The binder covered a surface of a bacterial ABM domain-containing protein where helices met neighbouring strands and loops. Aromatic and aliphatic side chains made up much of this patch, interspersed with acidic residues and lysines.

Target sequence: MPYTVSAILRVKKRYLNEFNKRIRRHARNSVTKEPGCISFEVSVADSDPQKFLLYEVYIDEDAFKTHTEMPFMIKHLKETAVMMDGELELLSFWSRVISPTK

Starting minibinder, 94 residues: MKNKKLSKDRSYQLAFYFLQKFIIGVSNEDSEEYEESVFKDFKKIFKEFNITIKEAQDIFENVFKFLSKLDPELAEKVDPKFKKFLKRYAKELQ

Backbone model:
């Protein structure tokens, strides 16, 4: 059963351009380098340009564990940590019930 | 308190959750306000899942070993914060 991870991050205003570059690279790394990563979507909140929603889908929970153990993941976390404006607002895990096509 | 059981997969999710919070902390001011907020969350979650001190030590020992291989300098900054939280939490259980 596909495994979904969602996170809400708040990024310091002075780091918005840099974070945008890094999160795009990170999402591409996951999708291209991890066979178990189905999708990695990043959205910005309409009402708050500093708030980002990450919505990630993996083929299963073991695939997510593999994602967290990738060297590029640890590098990404370390490099972006200074950019965070406070504590993680959300990090939650889900089993995907349905994904309609068309 | 809900009678939730800690699964092997849930243990890893919790470890990763707090690892990120600790990395953010050591990379910024690591203010007293931030640390207290993270500890409040730590207490709430560990009580909710009935995580024992021994279980918490095992969970984070594995994550620390992994982090130490990839970035030992970061691991040296993060590990003391986790140990501090465990010590504080253990005192509150007595």
């Amino acid at each position: 059963m596909p495994y979904t991870v969602s996170a809400i991050l708040r990024v310091k205003k002075r780091y918005l351009n840099e974070f945008n570059k890094r999160i795009r690279r990170h999402a591409r790394n996951s999708v291209t380098k991890e066979p178990g990563c189905i999708s990695f979507e990043v959205s910005v909140a309409d009402s708050d340009p500093q708030k980002f929603l990450l919505y990630e889908v993996y083929i299963d929970e073991d695939a997510f564990k593999t994602h967290t153990e990738m060297p590029f993941m640890i590098k990404h976390l370390k490099e972006t940590a200074v950019m965070m404006d406070g504590e993680l607002e959300l990090l939650s895990f889900w089993s995907r019930v349905i994904s309609p096509t068309k | 308190m809900k009678n939730k059981k800690l699964s092997k997969d849930r243990s890893y999710q919790l470890a990763f959750y707090f690892l990120q919070k600790f990395i953010i902390g050591v990379s910024n001011e690591d203010s007293e306000e931030y640390e207290e907020s993270v500890f409040k969350d730590f207490k709430k979650i560990f009580k909710e899942f009935n995580i024992t001190i021994k279980e918490a030590q095992d969970i984070f020992e594995n994550v620390f070993k992994f982090l130490s291989k990839l970035d030992p300098e970061l691991a040296e900054k993060v590990d003391p914060k986790f140990k501090k939280f465990l010590k504080r939490y253990a005192k509150e259980l007595q």

Every structure and binding outcome here was computed, with nothing measured by experiment.

In the starting model, the binder's first helix lay across the patch, its second passed target Glu87, and its third and fourth reached the area around target Ile74 and Lys78. Each variant was made from the best design so far, called the baseline, and compared with it.

The change p.Ile59Val gave a far poorer predicted binder. Binder Ile59, in the third helix, had no steady contact with the target, yet the variant could not be placed reliably on it. Shortening the side chain may have disturbed the binder's own packing, but the interface contacts did not explain the result.

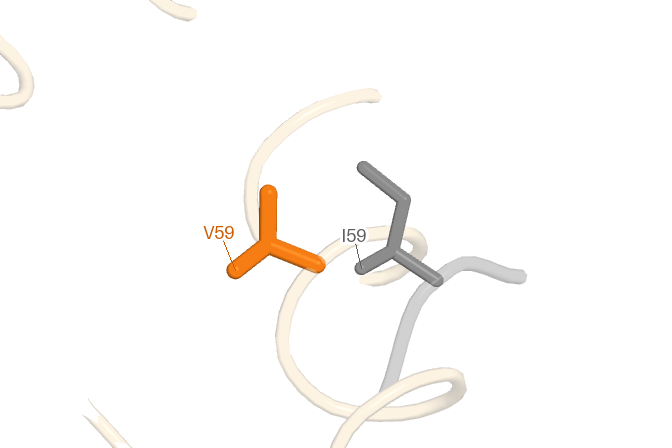
The p.Ile59Val site, with the old side chain gray and the new one orange; target residues, blue in close-ups, were too distant to be drawn. The close-ups each come from a single predicted structure, whose polar contacts are dashed; the discussion ignores those that don't recur across predictions.

With p.Asp9Asn/p.Gln20Asn/p.Ile24Val, predicted affinity was much lower. Along the binder's first helix, Asp9 had sat near target Glu61 and Asp62, Gln20 against target Leu77, and Ile24 against target Ala81, Met84 and Leu88. No dependable complex emerged. Shortening two packing side chains could have loosened the fit, although no single change could be blamed.

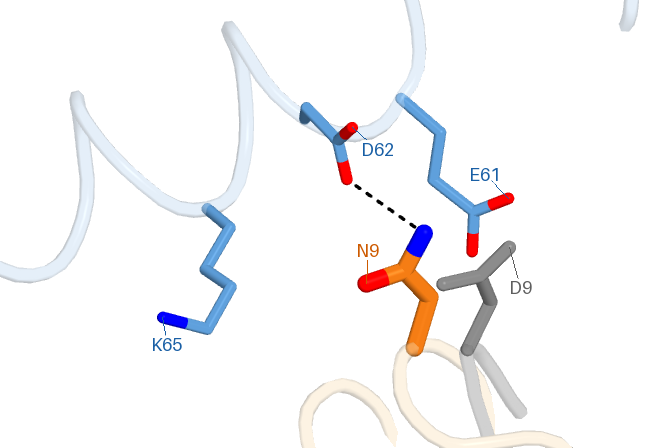
The p.Asp9Asn change beside target Glu61, Asp62 and Lys65.

The variant p.Phe16Met/p.Asp41Ser was expected to be a much weaker binder. Binder Phe16 had nestled among target Phe64, Thr68, Met73 and Leu77, while binder Asp41, in the second helix, lay near the like charge of target Glu87. The variant's position on the target was uncertain. A flexible methionine plausibly filled the largely nonpolar site less well than a ring, but it was not tested alone.

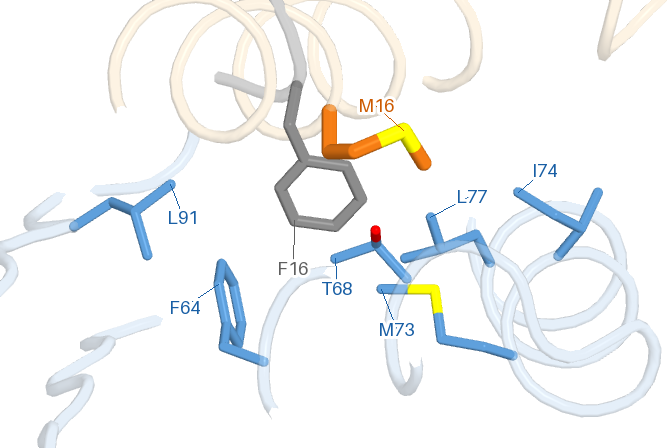
The p.Phe16Met change among target Phe64, Thr68, Met73, Ile74, Leu77 and Leu91.

Predicted affinity was far lower for p.Ile24Val/p.Asn28Asp. Binder Asn28 had formed hydrogen bonds with target Lys12 and the backbone of target Ala81. Aspartate cannot donate a side-chain hydrogen bond, and valine offers less packing surface than isoleucine. Either difference might have mattered, but the modelled complex was too uncertain to show new contacts.

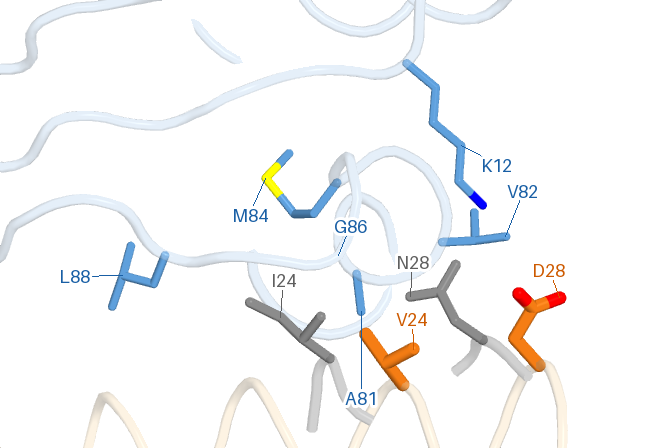
The p.Ile24Val/p.Asn28Asp changes with target Lys12, Ala81, Met84 and Leu88.

The change p.Asp9Tyr left predicted affinity about the same. Tyrosine removed a negative charge from beside target Glu61 and Asp62, rested against both, and formed a hydrogen bond with the latter. These apparently favorable contacts brought no clear advantage, and the starting design remained the baseline.

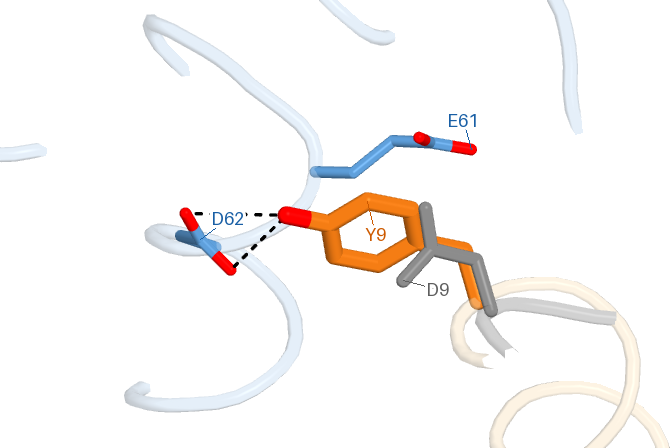
The p.Asp9Tyr change beside target Glu61 and Asp62.

On its own, p.Ile24Gln made a poorer predicted binder. The nonpolar contacts of binder Ile24 with target Ala81, Met84 and Leu88 gave way to an ill-defined complex. Glutamine may have placed its polar amide where the target preferred to meet hydrocarbon.

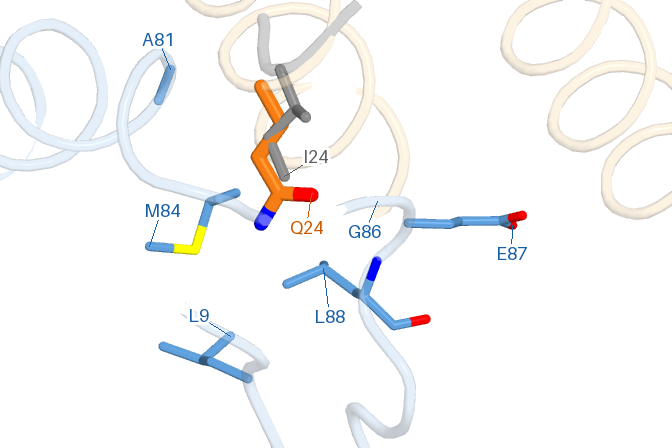
The p.Ile24Gln variant overlaid on the baseline's pose, near target Ala81, Met84, Glu87 and Leu88.

With p.Phe66Asn, predicted affinity was higher. In the binder's third helix, Phe66 had leaned on target Glu69 and Ile74. Asparagine gave up the isoleucine contact but kept the glutamate and added a hydrogen bond to it, suggesting that a small polar group suited this spot. Elsewhere, binder Arg10 gained a hydrogen bond to target Ser95, binder Gln13 reached target Val5, and binder Asp9 ceased to rest on target Glu61. This variant became the baseline.

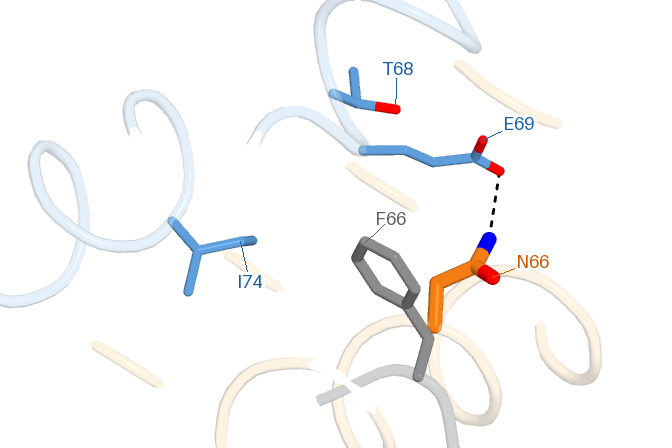
The p.Phe66Asn change with target Thr68, Glu69 and Ile74.

The pair p.Tyr17Met/p.Tyr34Gly produced a much poorer predicted binder. In the new baseline, binder Tyr17 lay against target Leu88, Leu90 and Leu91 and hydrogen-bonded to the backbone of target Glu89, whereas binder Tyr34 only grazed target Gly86. The variant had no convincing placement. Losing the ring and hydroxyl at position 17 may have been costly, and glycine could also have destabilized the second helix.

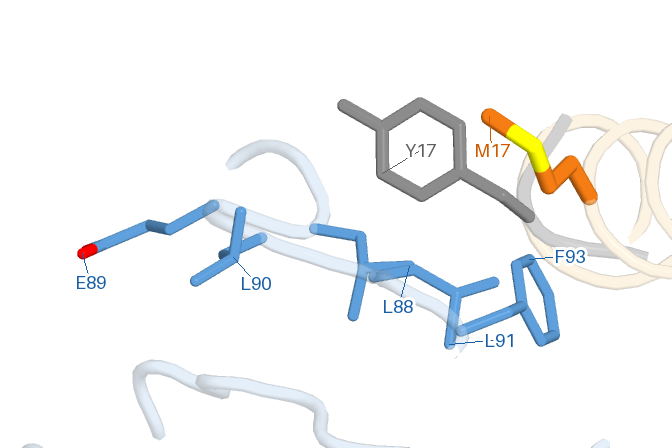
The p.Tyr17Met change with target Leu88, Glu89, Leu90, Leu91 and Phe93.

For p.Ile24Gln/p.Asn28His/p.Asp41Ser, predicted affinity was much lower. Binder Asp41 had merely brushed target Leu90, but binder Ile24 and Asn28 had supplied packing and hydrogen bonding around target Ala81. No reliable arrangement was found. Glutamine at position 24 had already been unfavorable alone, and a bulkier histidine one turn away may have added to the mismatch.

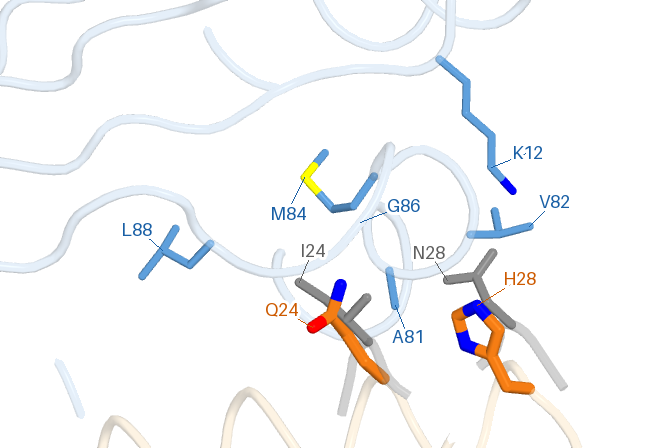
The p.Ile24Gln/p.Asn28His changes near target Lys12, Ala81, Met84 and Leu88.

The variant p.Arg10Glu was expected to be a far weaker binder. Binder Arg10, in the first helix, had rested on target Phe93 and formed hydrogen bonds with target Ser95 and the backbone of target Trp94. With glutamate, the binding geometry became uncertain. The shorter side chain, its lack of hydrogen-bond donors and its reversed charge were all possible causes.

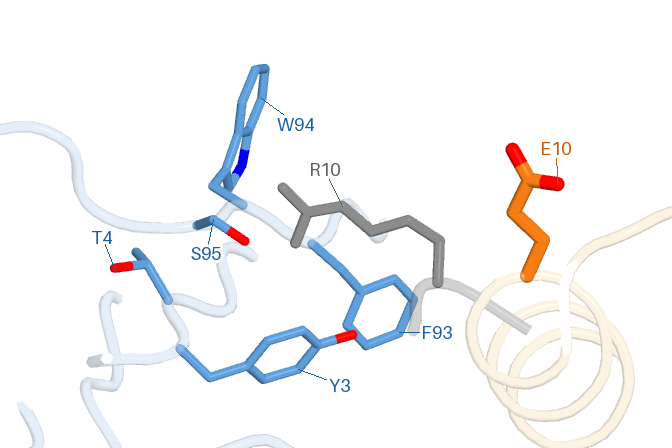
The p.Arg10Glu change with target Tyr3, Phe93, Trp94 and Ser95.

Introducing p.Ile24Met/p.Asn28Gln gave a far poorer predicted binder. Methionine retained target Met84 but lost target Ala81 and Leu88. Glutamine bonded to the target backbone at Ala81 and Met84, but no longer to target Lys12. Farther along the helix, binder Leu6 and Arg10 lost contact with target Phe93, and binder Asp9 lost a backbone hydrogen bond to target Tyr3. The longer side chains may therefore have shifted the whole helix.

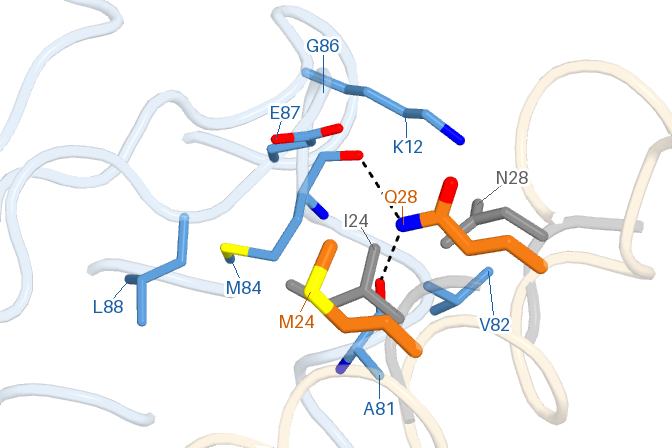
The p.Ile24Met/p.Asn28Gln changes with target Lys12, Ala81, Met84 and Leu88.

Predicted affinity was much lower with p.Gln13Leu. Binder Gln13 had fitted among target Tyr3, Val5, Phe64 and Phe93, making a hydrogen bond to the tyrosine. Leucine might have seemed suitable for such nonpolar company, but the variant found no well-defined position. The site probably depended on the amide's hydrogen bond or on glutamine's shape.

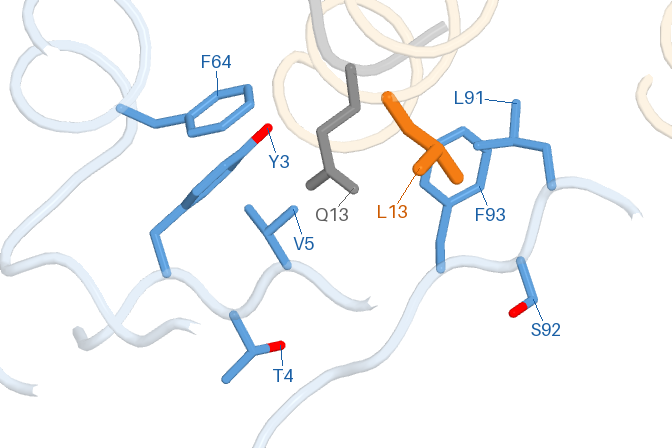
The p.Gln13Leu variant overlaid on the baseline's pose, with target Tyr3, Val5, Phe64 and Phe93.

The combination p.Tyr17Ile/p.Asn28His was expected to be a much weaker binder. Isoleucine touched target Leu91 and Phe93 but lost the tyrosine's contacts with target Leu88, Glu89 and Leu90. Histidine only skimmed target Ala81, Met84 and Gly86, without asparagine's hydrogen bonds. Binder Phe16 and Leu19 gained packing, while binder Leu6 and Arg10 lost theirs on target Phe93. The added contacts apparently could not offset the losses, which could not be assigned to one change.

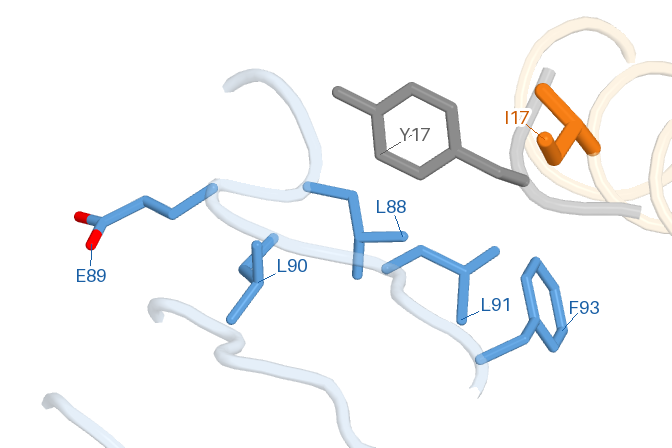
The p.Tyr17Ile change beside target Leu88, Glu89, Leu90, Leu91 and Phe93.

With p.Tyr17Arg/p.Leu70Phe, predicted affinity was far lower. Arginine brought a charge to the target leucines that binder Tyr17 had covered, and phenylalanine added bulk where binder Leu70, in the third helix, had met target Glu69 and Ile74. Either could have spoiled the fit, and the model offered no trustworthy contacts to distinguish them.

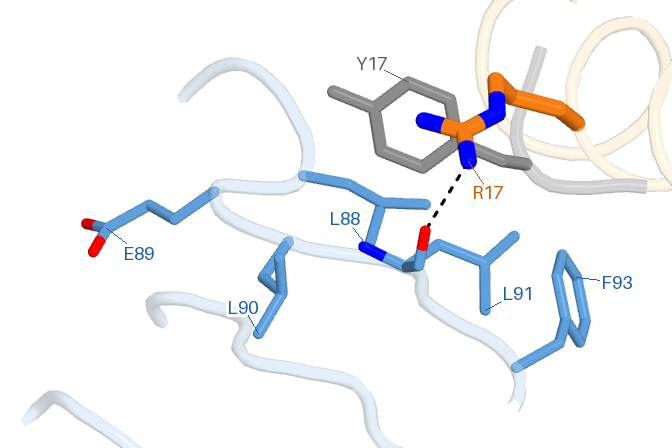
The p.Tyr17Arg change near target Leu88, Glu89, Leu90, Leu91 and Phe93.

The variant p.Asp9Ser/p.Gln20Ile was a better predicted binder. Binder Asp9 had touched target Tyr3 and made a backbone hydrogen bond with it; serine bonded instead to target Glu61. Isoleucine kept glutamine's contact with target Leu77 and added target Leu88. Binder Phe16 gained target Phe64 and Leu91, although binder Arg10 lost its contacts with target Phe93 and Trp94. A neutral hydroxyl beside an acid and a hydrocarbon between leucines were both plausible benefits, and the two changes entered the baseline together.

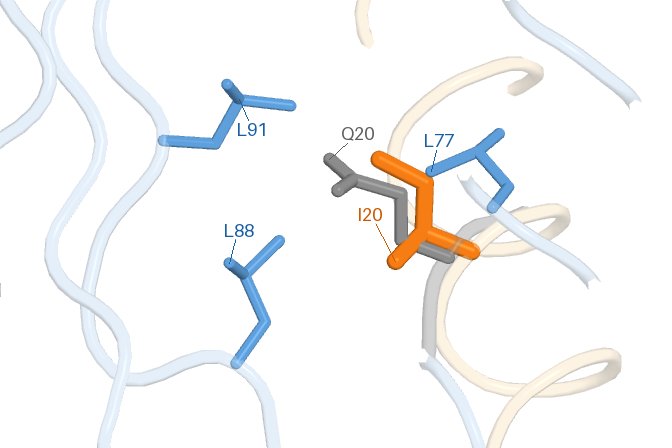
The p.Gln20Ile change with target Leu77, Leu88 and Leu91.

Predicted affinity was higher for p.Tyr12Ile/p.Leu19Arg/p.Ile24Arg, all in the first helix. Binder Tyr12 had contacted target Lys65 and hydrogen-bonded to target Thr68, whereas isoleucine lay against target Glu61, Phe64 and Lys65. Binder Leu19 had lacked a steady partner, but arginine reached target Thr68 and Glu69 and bonded to the threonine's backbone. Binder Arg24 preserved packing on target Ala81 and Met84, perhaps because its long hydrocarbon stem could make contact while holding the charge clear.

Binder Lys8 also gained a salt bridge with target Asp62, and binder Ile23 and Ser27 met target Lys78, while binder Tyr17 and Ile20 lost target Leu88. The individual contributions could not be separated, and all three changes were carried into the baseline.

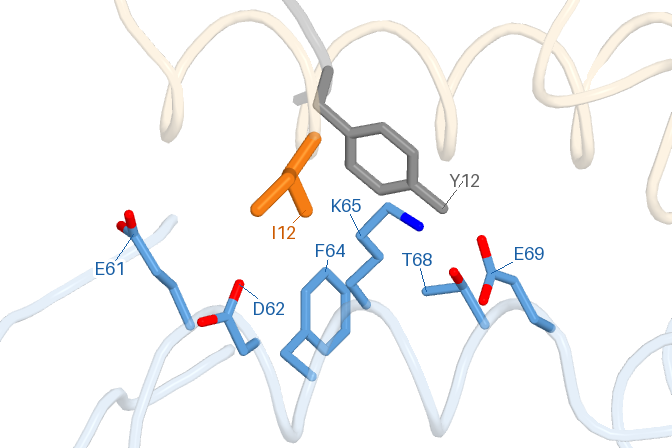
The p.Tyr12Ile change among target Glu61, Asp62, Phe64, Lys65 and Thr68.

After p.Asp41Ser, predicted affinity was essentially unchanged. Serine removed the like charge near target Glu87 but made no lasting contact of its own. Any repulsion there was probably minor, and the baseline kept its aspartate.

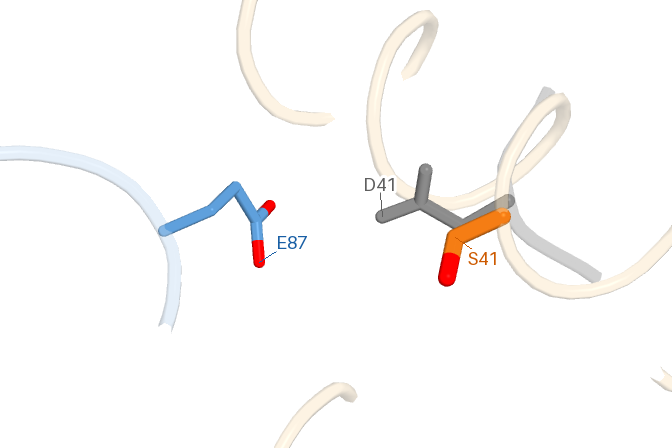
The p.Asp41Ser change near target Glu87.

The best design overall carried p.Asp9Ser/p.Tyr12Ile/p.Leu19Arg/p.Gln20Ile/p.Ile24Arg/p.Phe66Asn. It was a far better predicted binder than the starting design, and its interface was modelled with confidence.

Final sequence: MKNKKLSKSRSIQLAFYFRIKFIRGVSNEDSEEYEESVFKDFKKIFKEFNITIKEAQDIFENVFKNLSKLDPELAEKVDPKFKKFLKRYAKELQ

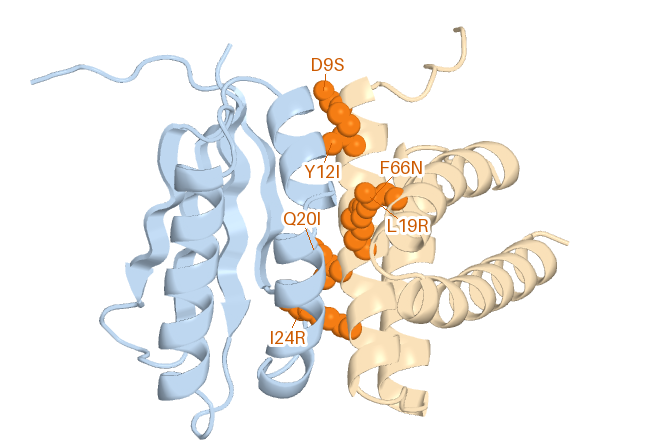
The whole final complex, with the target pale blue, the binder pale orange and the side chains that differ from the start as orange spheres.

The predictions favored an interface carried mainly by the binder's first helix. At its centre, binder Gln13 offered an amide to target Tyr3, binder Phe16 set a ring against target Phe64, Met73 and Leu91, and binder Tyr17 combined packing with a hydrogen bond to the target backbone. Binder Asn28 supplied a compact amide to the backbone around target Ala81. Every variant that replaced one of these had much lower predicted affinity, although only position 13 was tested alone.

Around that centre, the predictions favored asparagine over phenylalanine at binder position 66, facing target Glu69. As grouped changes, they also favored a small hydroxyl side chain at binder position 9, isoleucines at 12 and 20, and long arginines at 19 and 24. Binder Leu67 and Leu70 provided nonpolar cover for target Ile74, while binder Lys8, Lys21 and Asp71 paired with the opposite charges of target Asp62, Glu87 and Lys78, respectively. The single changes to avoid in the binder were glutamate at 10, leucine at 13, glutamine at 24 and valine at 59, even though that last position lay outside the modelled interface.